The surface this binder covers is a helix and an adjoining loop rich in methionine, tryptophan and proline, together with nearby charged side chains and the end of the chain. It belongs to a DUF1488 family protein from Pararobbsia, of which the sequence below may be one domain.

Target sequence: MNITLSTEPTLSGDGQFLEFVADVDGREVRCALARKALEMWFWVPPEAEQQRLTRAYLDGRKRIAVALERRIVKQHVEPVVLKSEHFSG

The binder is a 68-residue minibinder that meets this surface with two helices.

Starting sequence: SEEIRRRVERLKVNLQRAFWSLLEEVKRRAGGAISDEELEEMFKDSYQQAMFGLERIERRLLAAAEQQ

All structures and outcomes here come from computation, not from measurement. Each candidate applies one or more swaps to the parent sequence, meaning the best design so far, and replaces it only by scoring above it. Swaps always refer to the binder, and target residues are identified as such.

Q: Binder F52, on helix 2, has no steady contact with the target. What does F52E do?

A: Predicted affinity rises, and F52E enters the parent sequence. The glutamate has no steady partner either, so contacts do not explain the gain. A charged side chain may simply suit this position better than an oily ring.

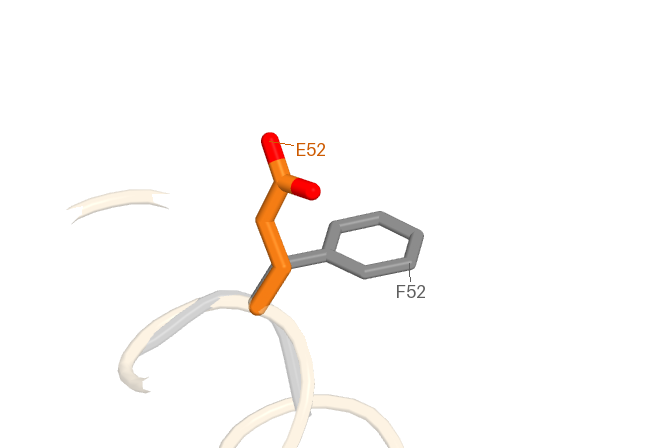
F52E, with the old side chain gray and the new one orange; target residues, blue in the close-ups, are too distant to be drawn here. Each close-up shows one of several predicted models, with close polar atoms joined by dashes; the discussion ignores those that don't recur across predictions.

Q: On helix 2, binder F43 rests against target W43, while binder R59 has no lasting contact. How does F43W+R59Q fare?

A: It scores below the parent sequence. The new tryptophan still meets target W43, and binder E9 and Q16 gain contacts, but binder F19 and E40 lose theirs with that target ring. The larger side chain may disturb its neighbors, although R59Q could also contribute.

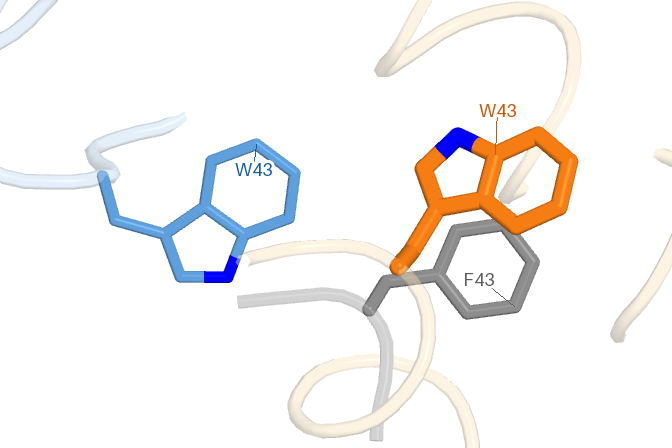
The binder's F43W swap beside target W43.

Q: Binder R10, L11 and A18 on helix 1 have no steady target partners, and K44 on helix 2 lies against target W43. What follows from R10E+L11A+A18P+K44R?

A: The candidate is far less likely to bind, by the model, and cannot be placed reliably on the target. Proline lacks the backbone NH that a helix uses for hydrogen bonding, making A18P a plausible but unproven cause.

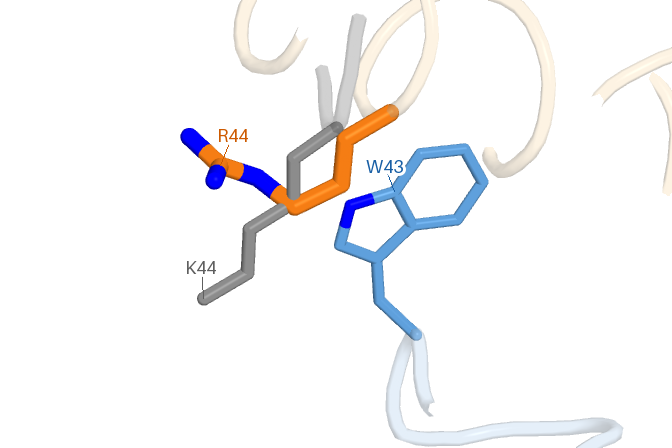
K44R next to target W43.

Q: Binder L23, on helix 1, touches target W43. What happens with L23V?

A: The calculation favors it, and L23V is carried forward. Valine keeps the same contact, so the reason is not evident. Perhaps a somewhat shorter hydrophobic side chain fits more comfortably beside the ring.

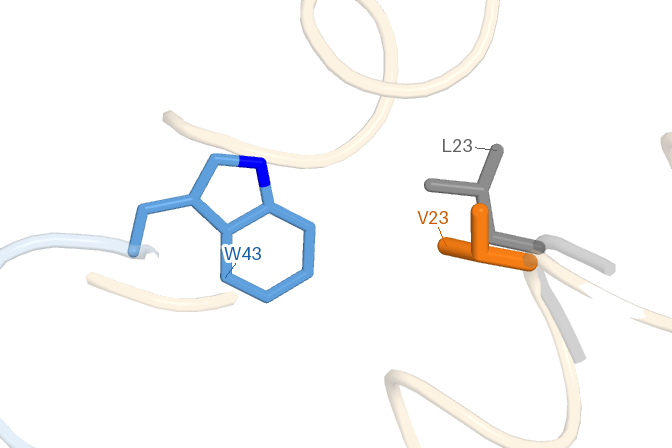
L23V beside target W43.

Q: Binder Q16, on helix 1, leans on target E39 and hydrogen-bonds to its backbone. What does Q16N change?

A: Predicted affinity stays about level, so the parent sequence keeps Q16. Asparagine bonds to the backbones of target E39 and V44, and new contacts elsewhere include a salt bridge from binder E9 to target K36. Either amide seems to serve, and added contacts need not mean a better design.

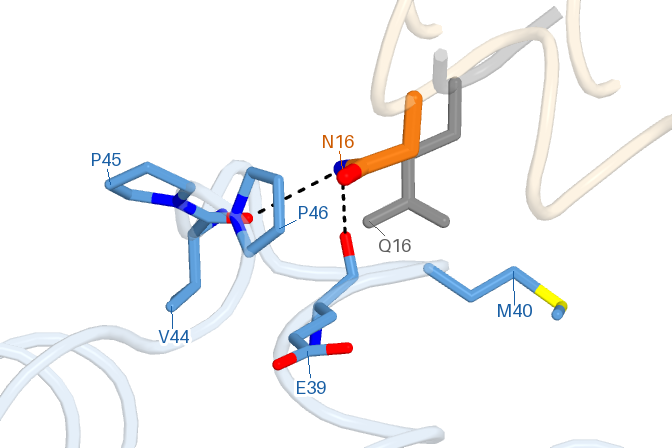
Q16N among target E39, M40, V44, P45 and P46.

Q: Binder W20, on helix 1, spreads across target W43, V44, P45 and P46. What is the effect of W20L?

A: Predicted affinity falls sharply, and no dependable bound arrangement emerges. A broad aromatic face pairs well with proline rings, and leucine is probably too small to cover this loop.

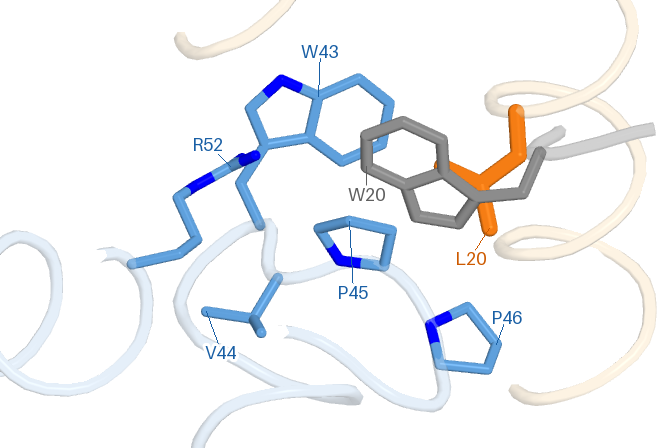
W20L with target W43, V44, P45, P46 and R52.

Q: Binder E40, on helix 2, forms a salt bridge with target R52 and uses its own backbone to hydrogen-bond to target W43. How does E40D compare?

A: It scores far below the parent sequence. Aspartate has a hydrogen bond to target W43, but the salt bridge is gone, and binder Q16 no longer leans on target E39. The charge is unchanged, so the likely problem is reach: aspartate is one carbon shorter.

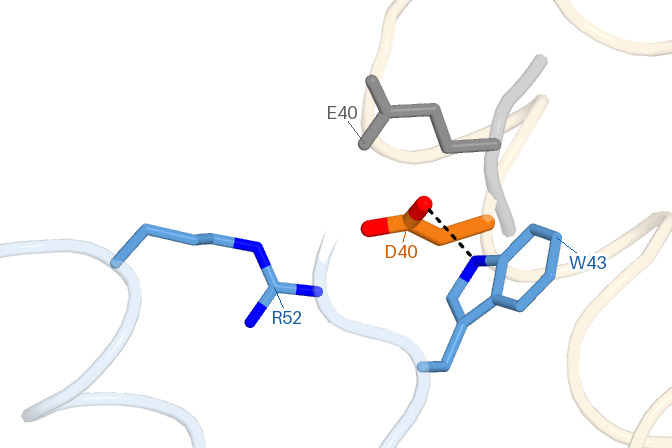
E40D with target W43 and R52.

Q: Binder F19 on helix 1 touches target W43. Binder E55 on helix 2 sits against target W41 and S88, hydrogen-bonding to that serine and the target G89 backbone. What comes of F19M+E55D?

A: This is expected to be a stronger binder, and both swaps are kept. Each new residue preserves the old contacts. Binder Q16 and W20 also gain hydrogen bonds to the target V44 backbone, and Q16 reaches target P46. Helix 1 may settle better against the loop, but neither swap can be credited alone.

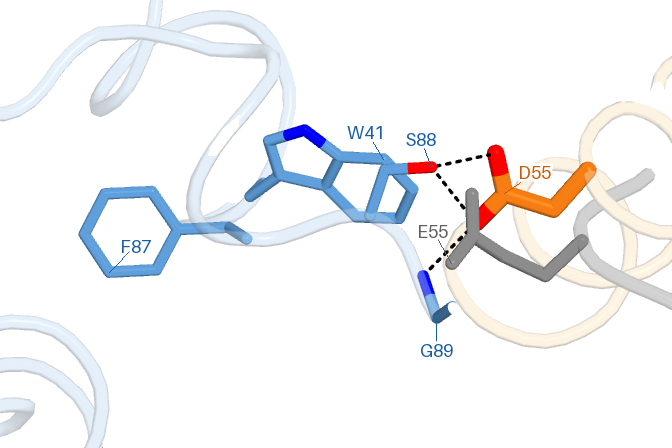
E55D near target W41, F87, S88 and G89.

Q: Binder Q16 now bonds to the backbones of target E39 and V44 and touches target E39 and P46. What does Q16N do in this setting?

A: The calculation shows no real preference, and Q16 stays. Asparagine keeps the backbone bonds but gives up the packing. Binder Y47 gains a bond to the target E39 backbone while binder W20 loses its bond to target V44, so the changes may cancel.

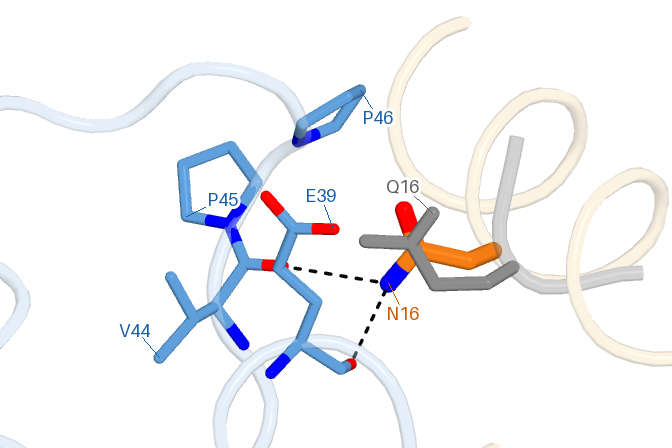
Q16N beside target E39, V44, P45 and P46.

Q: Binder K12, on helix 1, lies against target M40. Where does K12V land?

A: It is strongly disfavored by the calculation. Valine still touches target M40, but binder Q16 leaves target P46, and hydrogen bonds vanish between binder W20 and target V44 and between binder D55 and target S88. Binder R59 picks up target G89. Replacing a long, helix-friendly side chain with a short, branched one may shift how the helix sits.

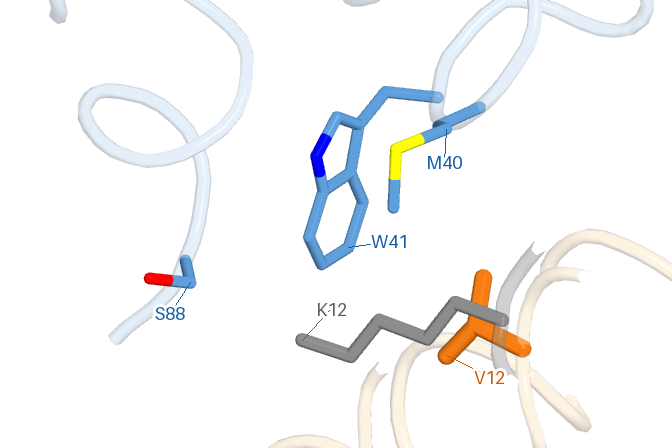
K12V with target M40, W41 and S88.

Q: On helix 2, binder E37 and R59 graze target R55 and G89, respectively. Binder Y47 touches target M40 and W43 and bonds to that methionine's backbone, while binder D55 engages target W41, S88 and G89. What about E37K+Y47F+D55A+R59F?

A: Predicted affinity falls. Binder F47 keeps the packing but has no hydroxyl for the hydrogen bond, A55 only brushes target W41 and S88, and binder K37 and F59 find no steady partners. Lost hydrogen bonds at positions 47 and 55 are a reasonable explanation, though no swap is isolated.

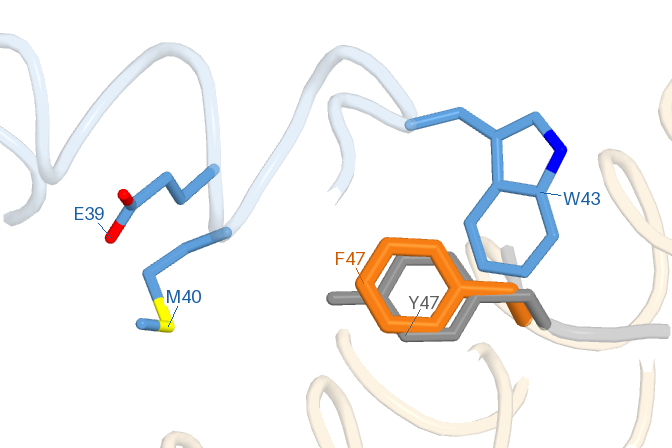
Y47F with target E39, M40 and W43.

Q: Binder D55 rests on target W41 and S88 and hydrogen-bonds to target S88 and G89. What does D55S do?

A: The result is expected to be a weaker binder. Serine touches target S88 and bonds to its backbone, but loses target W41 and G89. Binder Q16 also sheds contacts, while binder Q48 and E52 gain some. Serine probably cannot span this site as aspartate and glutamate do.

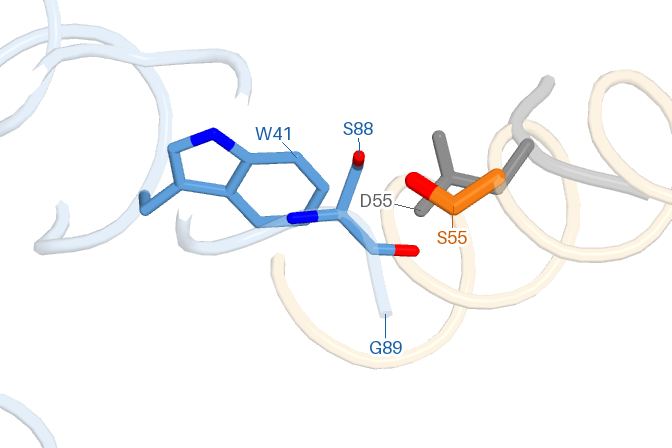
D55S near target W41, S88 and G89.

Q: Binder E37 makes only glancing contact with target R55. How does E37D fare?

A: It scores about even with the parent sequence and is not adopted. Aspartate makes the same marginal contact, suggesting that side-chain length matters little at this edge.

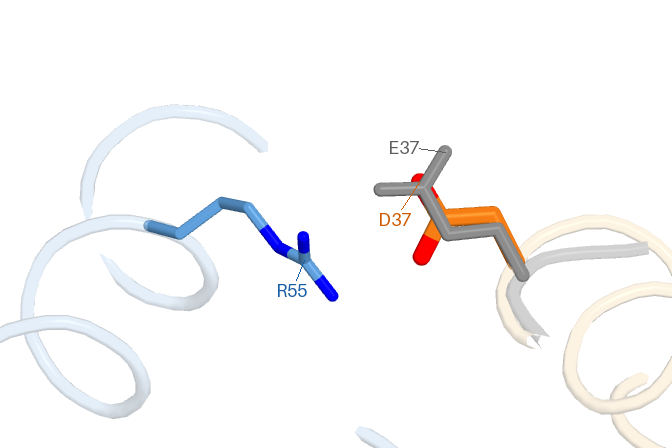
E37D near target R55.

Q: On helix 1, binder E9 skims target M40, Q16 engages target E39, V44 and P46, and binder S21 has no steady partner. Binder M51 on helix 2 touches target M40 and W41. What results from E9F+Q16N+S21A+M51I?

A: The candidate is more likely to bind, by the model, and all four swaps join the parent sequence. Binder F9 settles against target M40, while I51 touches only target W41. Binder N16 keeps the backbone bonds and the target P46 contact, and binder A21 remains unengaged. Binder Y47 adds a bond to the target E39 backbone, and binder R59 meets target G89.

An aromatic ring plausibly suits methionine better than a carboxylate does. Still, the credit cannot be assigned, and Q16N alone makes little difference in earlier backgrounds.

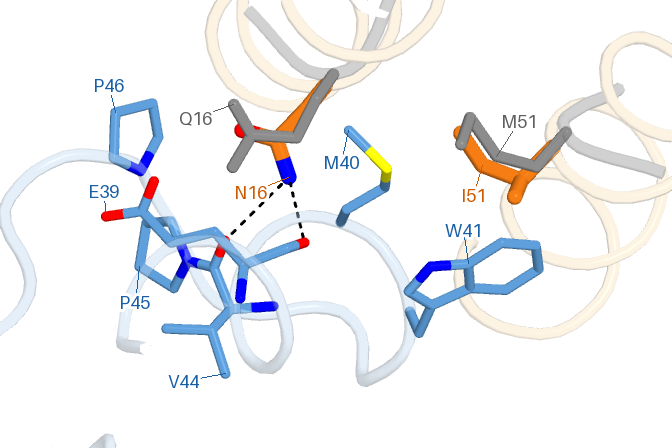
Q16N and M51I with target E39, M40, W41, V44, P45 and P46.

Q: Binder E58, on helix 2, just brushes target S88. What happens with E58T?

A: Predicted affinity is essentially unchanged, and E58 stays. Threonine has no steady target contact. Binder Q48 and E52 pick up target W41 as binder R17 loses target P46, apparently an even trade.

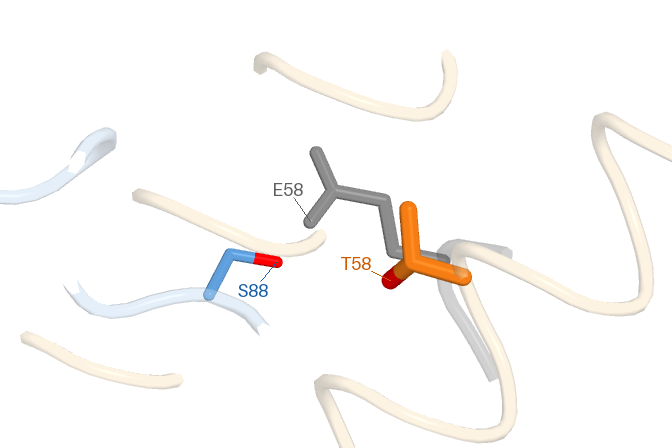
E58T near target S88.

Q: Binder W20 covers the target loop from W43 to P46, and binder F43 adjoins target W43. How does W20F+F43W compare?

A: The calculation disfavors it. Both new rings touch target W43, and binder F20 still covers target V44 and P45 but misses P46. Reduced loop coverage may be the cost, yet F43W also appears in an earlier disfavored candidate, so either swap could be responsible.

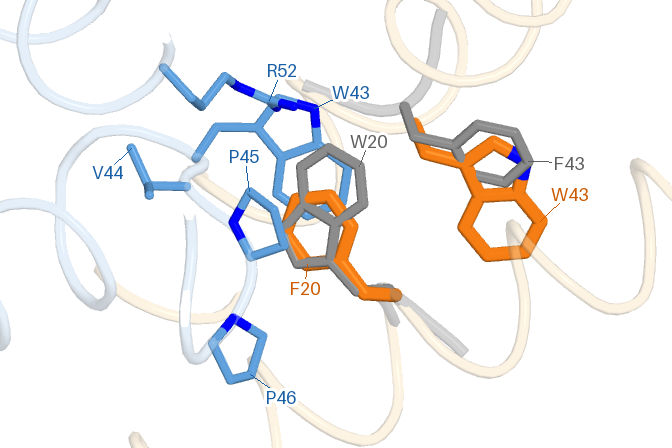
W20F and F43W with target W43, V44, P45, P46 and R52.

Q: Binder K12, F43 and I51 touch target M40, W43 and W41, respectively. Binder Y47 rests on target M40 and W43 and bonds to the target backbone at E39 and M40. What does K12Q+F43Y+Y47Q+I51T do?

A: It scores far below the parent sequence, with no trustworthy placement from which to read contacts. Making several hydrophobic contact residues more polar at once probably spoils the match to this oily patch, though the individual effects are unknown.

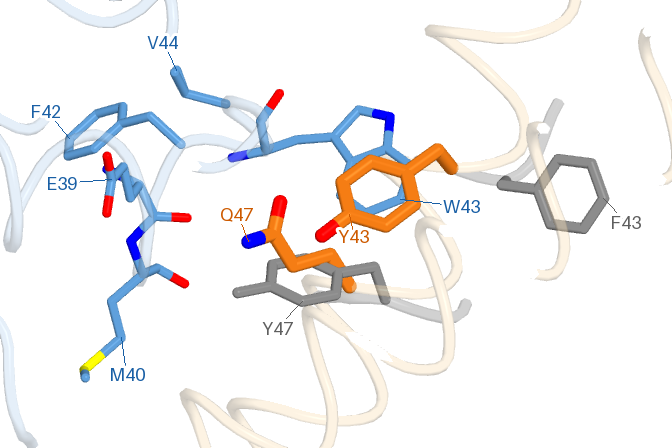
Y47Q and F43Y, laid onto the parent sequence's pose, with target E39, M40, F42, W43 and V44.

Q: Binder V23 and K44 meet target W43 from different helices. What is the effect of V23A+K44M?

A: A much weaker binder is predicted. Methionine keeps the contact, but alanine hardly reaches the ring. Binder N16 loses its bond to target V44, and binder R17 and W20 leave target P46, although binder E40 gains a salt bridge to target R55. Valine may be near the best size at position 23, but K44M could also account for the drop.

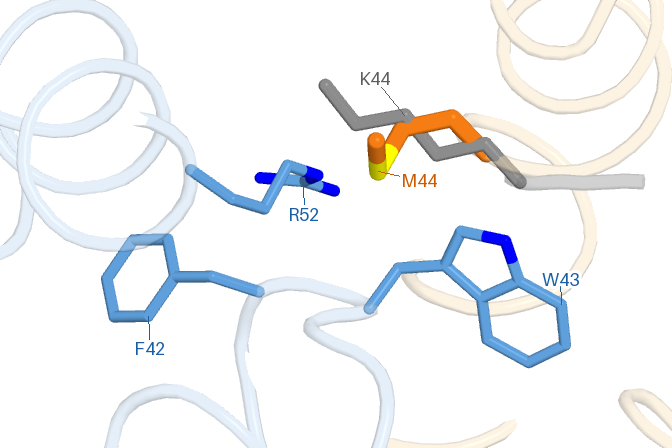
K44M with target F42, W43 and R52.

Q: Binder K12 rests against target M40, as binder F9 now does. What follows from K12P?

A: Predicted affinity falls, and K12 stays. Proline keeps the contact, but binder F9 loses target M40 and binder R59 loses target G89. Proline may distort helix 1. As with valine, merely touching the methionine seems insufficient.

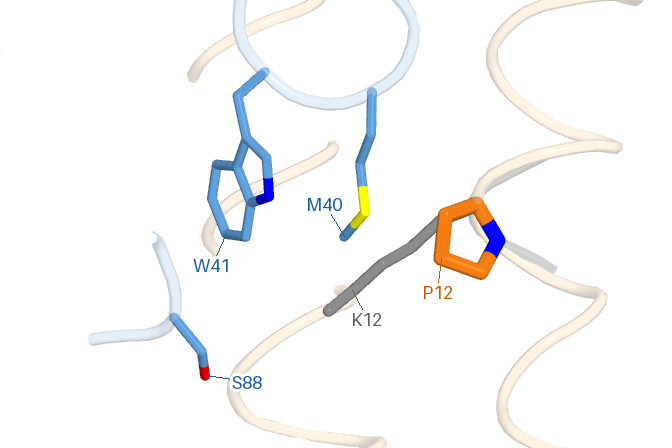
K12P with target M40, W41 and S88.

The best design overall carries E9F+Q16N+F19M+S21A+L23V+M51I+F52E+E55D. It scores far above the starting sequence, and its interface is predicted with confidence.

Final sequence: SEEIRRRVFRLKVNLNRAMWALVEEVKRRAGGAISDEELEEMFKDSYQQAIEGLDRIERRLLAAAEQQ

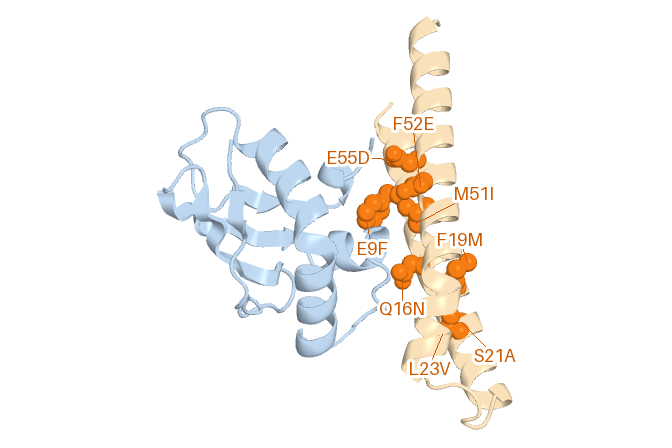
The final complex, with the target pale blue, the binder pale orange and side chains that differ from the start as orange spheres.

The predictions favor a binder that surrounds target W43 with nonpolar surface, supplied here by binder M19, W20, V23, F43, Y47 and K44. Position 20 does best with a tryptophan broad enough to reach target P46, and position 23 prefers valine to leucine. Binder F9, K12, Y47 and I51 cover the neighboring target M40 and W41, with lysine favored over valine or proline at position 12.

Around that core, the calculation favors polar groups of suitable reach. Either glutamine or asparagine at binder position 16 can bond to the target backbone, as can the tyrosine at 47. Position 40 calls for glutamate to reach target R52, and position 55 for an acidic side chain facing target S88 and G89. Peripheral binder positions 37 and 58 tolerate the single swaps tried, while 52 prefers glutamate to phenylalanine.

The predictions argue against shrinking binder W20, shortening E40 or reducing D55 to serine. Less certainly, because the evidence comes largely from combined swaps, they also discourage proline within helix 1, alanine at 23, tryptophan at 43 and more polar replacements among the hydrophobic contacts.